# Thioredoxin: a design review of an antibody interface

The target was bacterial thioredoxin, a small protein that reduces disulfide bonds. The site spanned helix, strand and loop residues, mixing hydrophobic and charged side chains.

Target sequence: MKVKELTKQEFLNKVANYEASPEKWVYEGDKPCIVDFYATWCGPCKMIAPILEELAGEYEDKIDIYKIDTEKEEELAAAFGIRSIPSLLFCPMGEQPQMARGAMSKVDFKKAIDEVLLKNK

Starting antibody Fv: VH: QITLKESGPTLVKPTQTLTLTCTFSGFDFSTPPVAVSWIRQPPGKALEWLASILWPGLKDNNPSLKSRLTVTKDTSKNQVVLTMTNMDPVDTATYYCARRLYDPGLNHRIDVWGQGTLVTVSS VL: DIQMTQSPSSLSTSVGDRVTITCRASQGISKYLAWYQQKPGKAPKLLIYAASNLQSGVASRFSGSGSGTDFTFTISSLQPEDVATYFCQQASQIPETFGQGTKLEIK

Structure prediction before any mutation:
């Protein structure tokens, strides 16, 4: 599995410690990332899971892809305004993150990765 | 006590840009899980959601108005600013800002509204 | 966009009567429906969120039920101060959308 599930503490360390830096976004990662907020009962979440595994392989050296179980990490999900699932947090280097709400096709994912995370590519 | 107050012009001409400021107190916008939303109500018509902004600057815009809307925040001043371009008489409405809370279990609600400000778009 | 259809559009009834208002979503919205009260010249006031949760400070005569597409708002015993327009709102999908409202009056 190339998509890694994170706990809240792992999110704070690998993505953003919003408790330590509540006033601004301080990205912790060495590469841009996608964070998939999901639940095990969510049909659309299950539909995109294999797509995200493929993309994690295809972009292995360029991005990281993580997932958060919203039922296990309720506080984290609330902190990022998760109202529906899946919700996908796109974290570029040196810029504010963006949220995509709802399932996406693989083509749409690739477009978002190239335009938001990788910029120009 | 939690309050939000809308301020800005009450009369604009067609094609002009509207800028409204939401100033709030009694809660901290700088940290999750709070958002501020803009909602408008044309006279005698249903409410229309315009946009929301939450930490760290994540935004949602009404797709029908996305090209016309900009929302920004200044957490040090407890302010959120809405800018809406190319105003038209159909945009005449009472404009509200409101607080949205996010709770565990994916629950969320708009729990406090400002008093609203009527913006009339007329020649 | 999810269309919210509210019924009835207006209602006139007596103090002490039970009031029922319905709201139907054009697509499933799970529990993500809220009910608001709005008096003339005033901002909306949240009464019910997540279909059935009573907002803090709201009288217990107000309640809500439903999930999916069909939702009901109830006032168990109408009071004079309940004269207002009532709206439903879905917040499952963007754009968030509101019902057209139900104007409630006392005979």
């Amino acid at each position: 599995m190339k998509v890694k599930e994170l706990t809240k503490q792992e999110f704070l360390n690998k993505v953003a410690n919003y408790e330590a830096s509540p006033e601004k976004w301080v990205y912790e990662g060495d590469k841009p990332c996608i964070v998939d907020f999901y639940a095990t009962w969510c049909g659309p979440c299950k539909m995109i899971a294999p797509i995200l595994e493929e993309l994690a392989g295809e972009y292995e050296d360029k991005i990281d892809i993580y997932k958060i179980d919203t039922e296990k990490e309720e506080e984290l999900a609330a902190a990022f305004g998760i109202r529906s699932i899946p919700s996908l947090l796109f974290c570029p280097m040196g810029e504010q993150p963006q949220m995509a709400r709802g399932a996406m096709s693989k083509v749409d994912f690739k477009k978002a990765i190239d335009e938001v995370l990788l910029k120009n590519k | 006590q939690i309050t939000l107050k809308e301020s800005g012009p009450t009369l604009v001409k067609p094609t002009q840009t509207l800028t409204l400021t939401c100033t709030f107190s009694g809660f901290d916008f700088s940290t999750p899980p709070v958002a501020v939303s803009w909602i408008r109500q044309p006279p005698g018509k249903a409410l229309e959601w315009l946009a929301s902004i939450l930490w760290p600057g994540l935004k949602d815009n009404n797709p029908s108005l996305k090209s016309r809307l900009t929302v920004t925040k200044d957490t040090s001043k407890n302010q959120v600013v809405l800018t809406m371009t190319n105003m038209d008489p159909v945009d005449t409405a009472t404009y509200y800002c409101a607080r949205r809370l996010y709770d565990p279990g994916l629950n969320h609600r708009i729990d406090v509204w400002g008093q609203g400000t009527l913006v009339t778009v007329s020649s | 966009d999810i269309q919210m259809t509210q019924s009835p559009s207006s209602l006139s009834t007596s103090v002490g009567d039970r009031v029922t208002i319905t709201c139907r979503a054009s697509q499933g919205i799970s529990k993500y429906l809220a009910w608001y009260q709005q008096k003339p010249g005033k901002a909306p006031k949240l009464l019910i969120y997540a279909a059935s949760n009573l907002q803090s400070g709201v009288a217990s005569r107000f309640s809500g039920s439903g999930s999916g597409t069909d939702f009901t708002f109830t006032i168990s015993s109408l009071q004079p101060e309940d004269v207002a327009t009532y709206f439903c709102q879905q917040a499952s999908q963007i754009p968030e959308t509101f019902g057209q409202g139900t104007k409630l009056e006392i005979k």

Every structure and binding outcome described here came from computational prediction, not measurement. Residues are numbered sequentially along each chain. Each trial mutated the parent sequence, meaning the best design up to that point.

## Trial 1: heavy-chain p.Trp55Phe and p.Pro104Arg

Heavy-chain p.Trp55Phe with p.Pro104Arg gave a better predicted binder, and both were kept. In CDR-H2, Phe55 stayed against target Tyr18, Pro22 and Phe80 and reached Glu23, but lacked tryptophan's hydrogen bond to the Pro22 backbone. In CDR-H3, proline had simply rested on target Glu74, whereas arginine formed salt bridges with Glu74 and Glu75. Charge pairing plausibly helped, although neither mutation was tested alone.

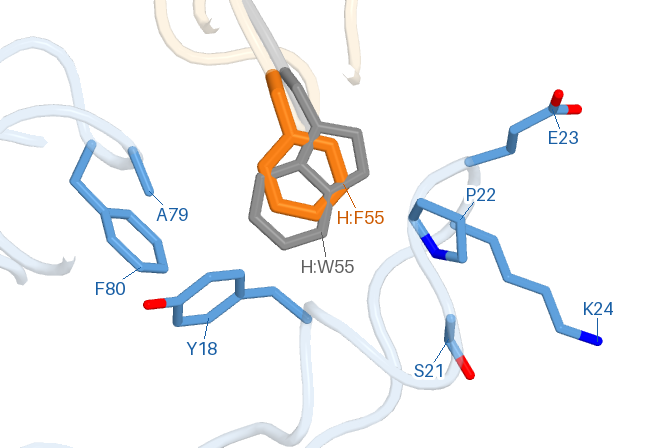
Heavy-chain p.Trp55Phe, with the old side chain gray, the new one orange and target residues, including Tyr18, Pro22 and Phe80, blue. Each close-up shows one of several predicted models, with close polar atoms joined by dashes; some don't hold up in repeat predictions, and the text doesn't count them.

## Trial 2: heavy-chain p.Pro33Gly

Given heavy-chain p.Pro33Gly, predicted binding rose, and the mutation was retained. The CDR-H1 proline had leaned on target Ala78 and Ala79, which glycine only grazed. Elsewhere, heavy-chain Leu54 regained a contact with target Phe80 lost in trial 1, and the heavy-chain Gly105 backbone hydrogen-bonded to target Glu74. Removing the rigid ring may have let neighboring loops settle.

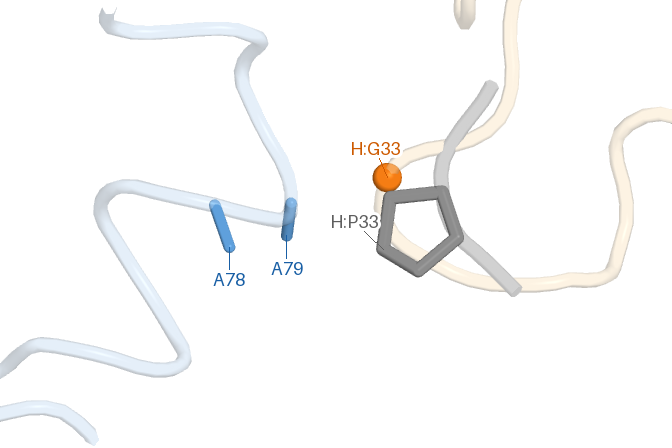
Heavy-chain p.Pro33Gly beside target Ala78 and Ala79.

## Trial 3: heavy-chain p.Pro56Tyr and p.His108Asn

Under heavy-chain p.Pro56Tyr and p.His108Asn, the modelled interface became stronger, and both joined the parent sequence. In CDR-H2, Tyr56 kept proline's contacts with target Trp25 and Pro97 and added Tyr18, Pro22, Lys24 and Phe80. It also hydrogen-bonded to the target Ser21 backbone and, through its own backbone, to target Gln96. In CDR-H3, Asn108 lay against target Arg83 as histidine had. The large ring seemed to suit this aromatic patch, but its contribution was not isolated.

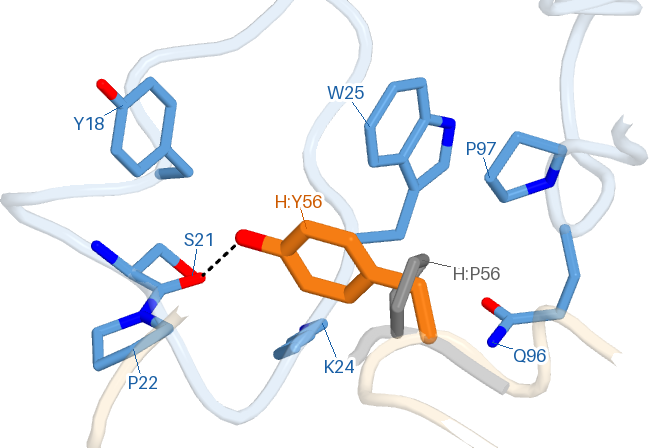
Heavy-chain p.Pro56Tyr among target Tyr18, Ser21, Trp25, Gln96 and Pro97.

## Trial 4: heavy-chain p.Gly33Ile and p.Tyr102Leu

Predicted binding under heavy-chain p.Gly33Ile and p.Tyr102Leu was severely impaired, and the pair was discarded. In the parent sequence, heavy-chain Gly33 now shared a backbone hydrogen bond with target Ala79; isoleucine found no stable contact. Tyr102 in CDR-H3 had covered target Ala78, Gly81 and Arg83, while leucine reached only Gly81. Heavy-chain Gly105 and Leu106 also lost contacts. Crowding, loss of the aromatic ring, or both could have been responsible.

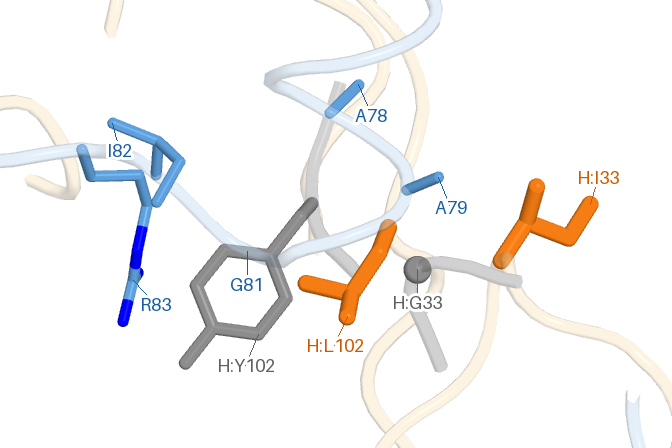
Heavy-chain p.Tyr102Leu and p.Gly33Ile near target Ala78, Ala79, Gly81 and Arg83.

## Trial 5: heavy-chain p.Arg104Lys and light-chain p.Ser92Met

Heavy-chain p.Arg104Lys with light-chain p.Ser92Met was predicted to be a roughly neutral change, and neither was adopted. Lysine remained against target Glu74 without arginine's salt bridge. In CDR-L3, methionine, like serine, only skimmed target Arg83 and Ser84, so its extra hydrophobic length apparently found little use.

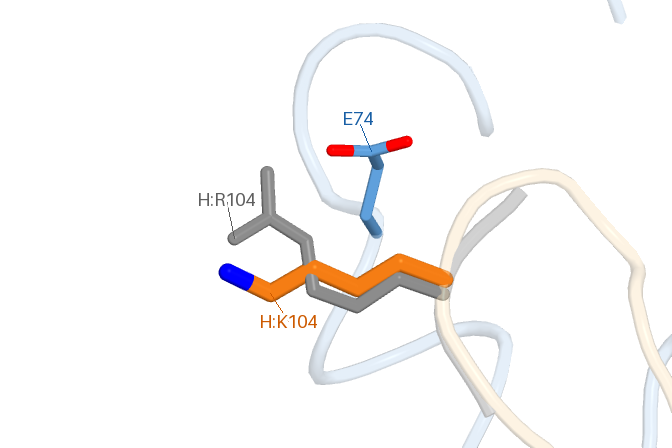
Heavy-chain p.Arg104Lys beside target Glu74.

## Trial 6: heavy-chain p.Gly33Ile and p.Arg104Asn

Given heavy-chain p.Gly33Ile and p.Arg104Asn, computed binding dropped sharply, so the parent sequence stood. Isoleucine touched target Ala78 but lost the backbone bond to Ala79. The short, neutral asparagine gave up the salt bridge and scarcely reached target Glu74, and heavy-chain Gly105 lost its bond there too. Both trials containing p.Gly33Ile fared badly, suggesting little room at that position, though each carried another mutation.

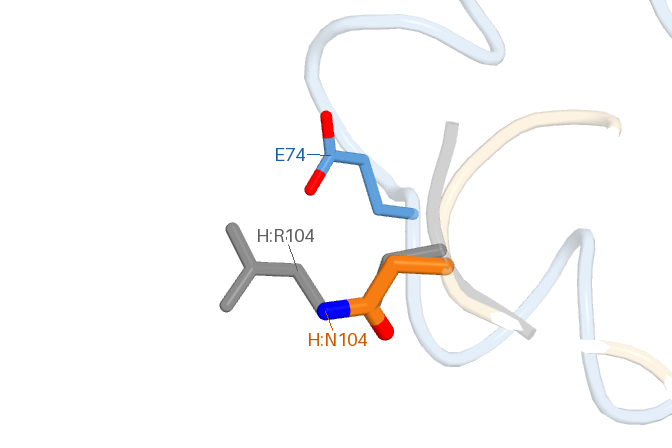
Heavy-chain p.Arg104Asn beside target Glu74.

## Trial 7: heavy-chain p.Arg104Tyr and p.Asn108Tyr

Under heavy-chain p.Arg104Tyr and p.Asn108Tyr, the predicted interface became much weaker, and both were rejected. Heavy-chain Tyr104 lay against target Glu74 and Glu75 but could offer no salt bridge, while heavy-chain Tyr108 still met target Arg83. Between them, Gly105 lost its bond to target Glu74, and Leu106 left target Arg83. The lost charge may have mattered, or the bulky rings may have distorted CDR-H3.

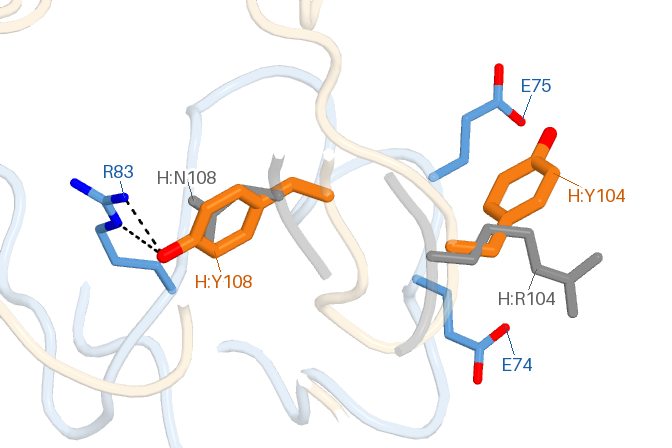
Heavy-chain p.Arg104Tyr and p.Asn108Tyr with target Glu74, Glu75 and Arg83.

## Trial 8: heavy-chain p.Phe55Gln and p.Asp60Tyr

Expected binding under heavy-chain p.Phe55Gln and p.Asp60Tyr was greatly impaired, and neither was kept. The phenylalanine had contacted target Tyr18, Ala79 and Phe80, and the aspartate had formed a salt bridge with target Arg101. The variant could not be placed reliably, leaving its contacts unknown. Removing a hydrophobic ring and a complementary charge together may have undermined CDR-H2.

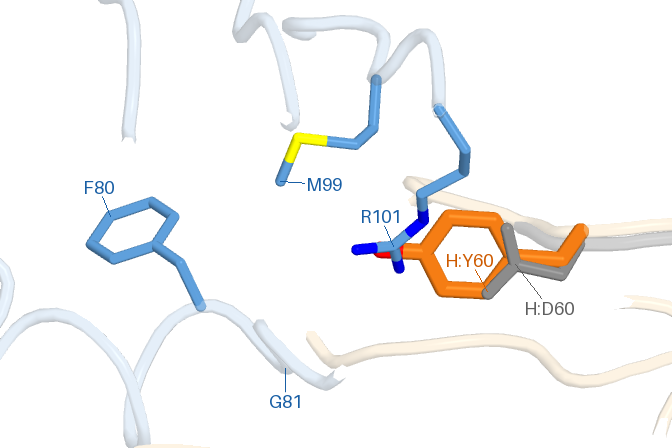
Heavy-chain p.Asp60Tyr, laid onto the parent sequence's pose, near target Phe80, Gly81, Met99 and Arg101.

## Trial 9: light-chain p.Gln93Glu

Light-chain p.Gln93Glu was, by prediction, probably a neutral change and was not carried forward. Both side chains at this CDR-L3 position merely brushed target Arg83. The added negative charge was presumably too peripheral to pair with it.

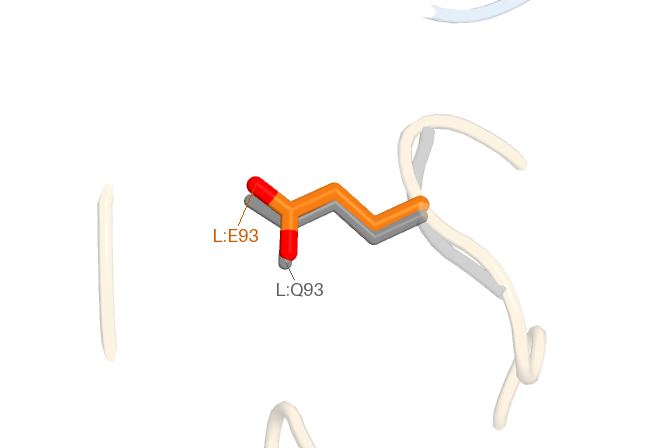
Light-chain p.Gln93Glu, with no target residue near enough to be drawn.

## Trial 10: heavy-chain p.Asn108Tyr and light-chain p.Ala91Glu

Given heavy-chain p.Asn108Tyr and light-chain p.Ala91Glu, predicted binding dropped, and the pair was set aside. Tyrosine kept the contact with target Arg83, added Ala78 and Ile82, and hydrogen-bonded to the Ile82 backbone. However, glutamate lost alanine's backbone bond to target Arg83 without forming a salt bridge, and heavy-chain Leu106 withdrew from target Ile82 and Arg83. These losses apparently outweighed the new contacts.

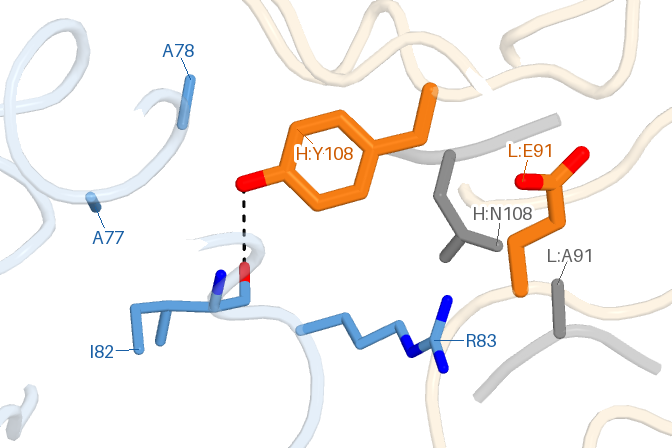
Heavy-chain p.Asn108Tyr and light-chain p.Ala91Glu near target Ala78, Ile82 and Arg83.

## Trial 11: heavy-chain p.Tyr56Phe and p.Leu106Gly

Under heavy-chain p.Tyr56Phe and p.Leu106Gly, the computed interface became weaker, leaving the parent sequence in place. Phenylalanine retained only target Trp25 and Phe80, with none of tyrosine's hydrogen bonds. Leucine had nestled among target Thr70, Ile82, Arg83 and Ile85, a surface glycine had no side chain to cover. Either loss could have explained the decline.

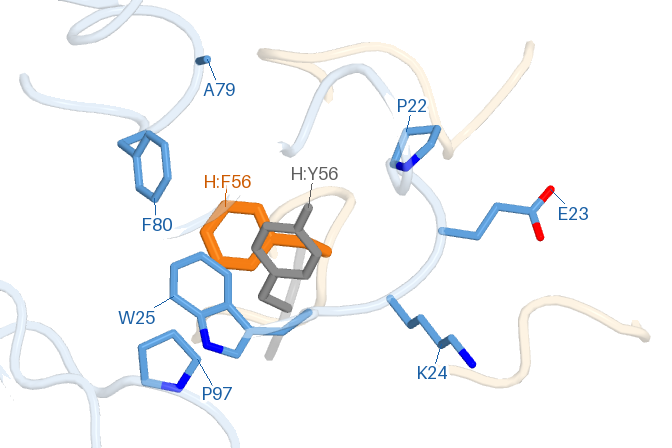
Heavy-chain p.Tyr56Phe among target Pro22, Trp25, Phe80 and Pro97.

## Trial 12: heavy-chain p.Arg104Lys

Predicted binding under heavy-chain p.Arg104Lys alone was essentially preserved, and arginine stayed. Lysine again touched target Glu74 without a salt bridge. That particular bond therefore seemed dispensable, perhaps because a nearby positive charge sufficed.

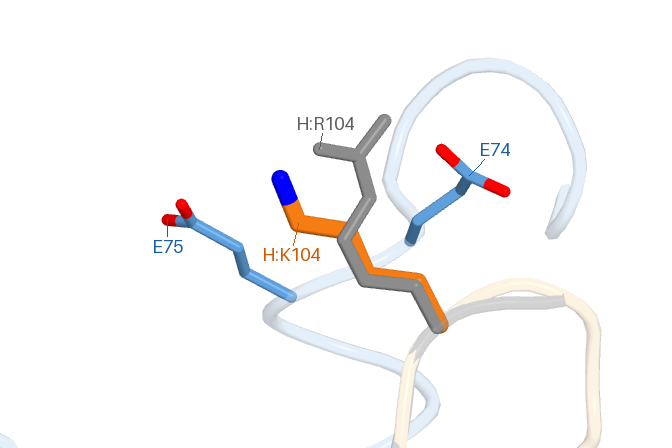
Heavy-chain p.Arg104Lys beside target Glu74 and Glu75.

## Trial 13: heavy-chain p.Phe55Leu and light-chain p.Ser92Gln

Heavy-chain p.Phe55Leu with light-chain p.Ser92Gln was modelled as about neutral, and neither was retained. Leucine held target Phe80 but lost Tyr18 and Ala79, while glutamine stayed at the fringe of target Arg83 and Ser84. Heavy-chain Gly33 lost its bond to target Ala79, suggesting that this bond alone did not explain glycine's value.

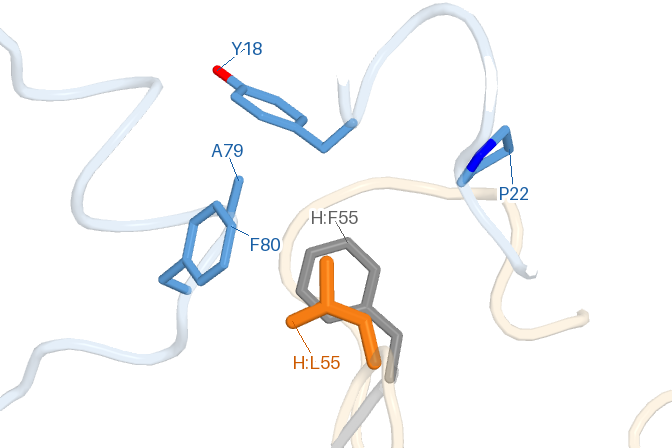
Heavy-chain p.Phe55Leu near target Tyr18, Pro22, Ala79 and Phe80.

## Trial 14: light-chain p.Glu96Arg

Given light-chain p.Glu96Arg, expected binding fell, and glutamate was kept. This CDR-L3 charge reversal removed the salt bridge to target Arg83, which also lost its bond to the light-chain Ala91 backbone. The new arginine hardly engaged target Arg83 or Ser84, consistent with repulsion replacing attraction.

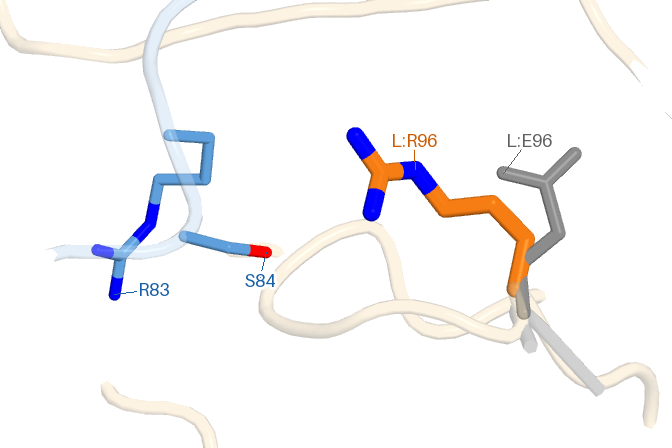
Light-chain p.Glu96Arg beside target Arg83 and Ser84.

## Trial 15: heavy-chain p.Phe55Trp and light-chain p.Ser92Leu

Under heavy-chain p.Phe55Trp and light-chain p.Ser92Leu, the predicted interface became neither clearly stronger nor weaker, and the parent sequence remained. Tryptophan traded target Phe80 for Pro22 and hydrogen-bonded to the Ala79 backbone, while leucine settled against target Ser84. Heavy-chain Tyr56 gained a bond to the target Phe80 backbone but lost its hold on Tyr18 and Ser21. Gains and losses may have cancelled.

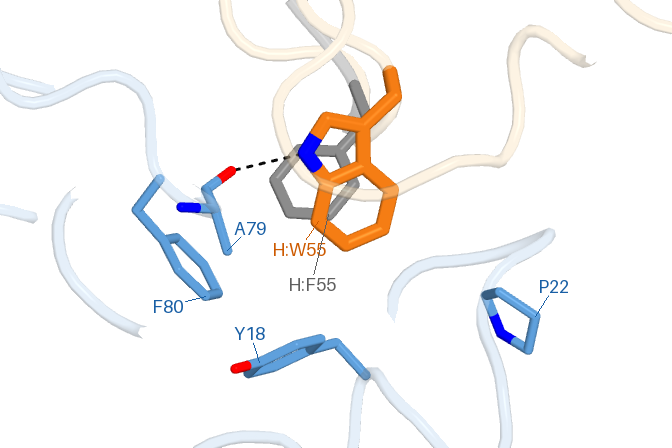
Heavy-chain p.Phe55Trp near target Tyr18, Pro22, Ala79 and Phe80.

## The final design

The best design came from trial 3 and was predicted to bind far better than the start. It carried heavy-chain p.Pro33Gly, p.Trp55Phe, p.Pro56Tyr, p.Pro104Arg and p.His108Asn.

Final sequence: VH: QITLKESGPTLVKPTQTLTLTCTFSGFDFSTPGVAVSWIRQPPGKALEWLASILFYGLKDNNPSLKSRLTVTKDTSKNQVVLTMTNMDPVDTATYYCARRLYDRGLNNRIDVWGQGTLVTVSS VL: DIQMTQSPSSLSTSVGDRVTITCRASQGISKYLAWYQQKPGKAPKLLIYAASNLQSGVASRFSGSGSGTDFTFTISSLQPEDVATYFCQQASQIPETFGQGTKLEIK

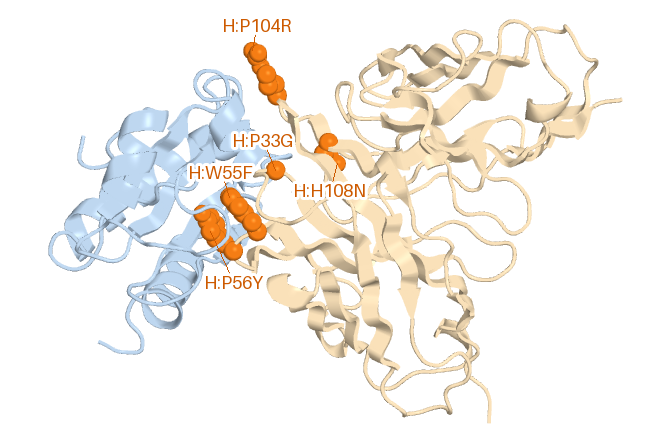
The final complex, with the target pale blue, the binder pale orange and side chains that differ from the start as orange spheres.

## What the predictions favored

Against the target's aromatic patch of Tyr18, Trp25 and Phe80, the predictions favored heavy-chain Tyr56 beside a hydrophobic position 55, where phenylalanine, leucine and tryptophan all served. Facing target Ala78 and Ala79, they favored heavy-chain Gly33, the only improvement traced to a single mutation. Target Glu74 was best matched by arginine or lysine at heavy-chain 104.

Around target Arg83, they favored acidic light-chain Glu96. Paired mutations gave less direct support to small light-chain Ala91 and to the heavy chain's aromatic Tyr102, hydrophobic Leu106 and compact Asn108, as well as its acidic Asp60 opposite target Arg101.

The substitutions tried at light-chain 92 and 93 brought no evident gain. The predictions argued against a positive charge at light-chain 96 and, more tentatively, against bulk at heavy-chain 33 or 108, neutral residues at heavy-chain 60 or 104, and a polar residue at heavy-chain 55.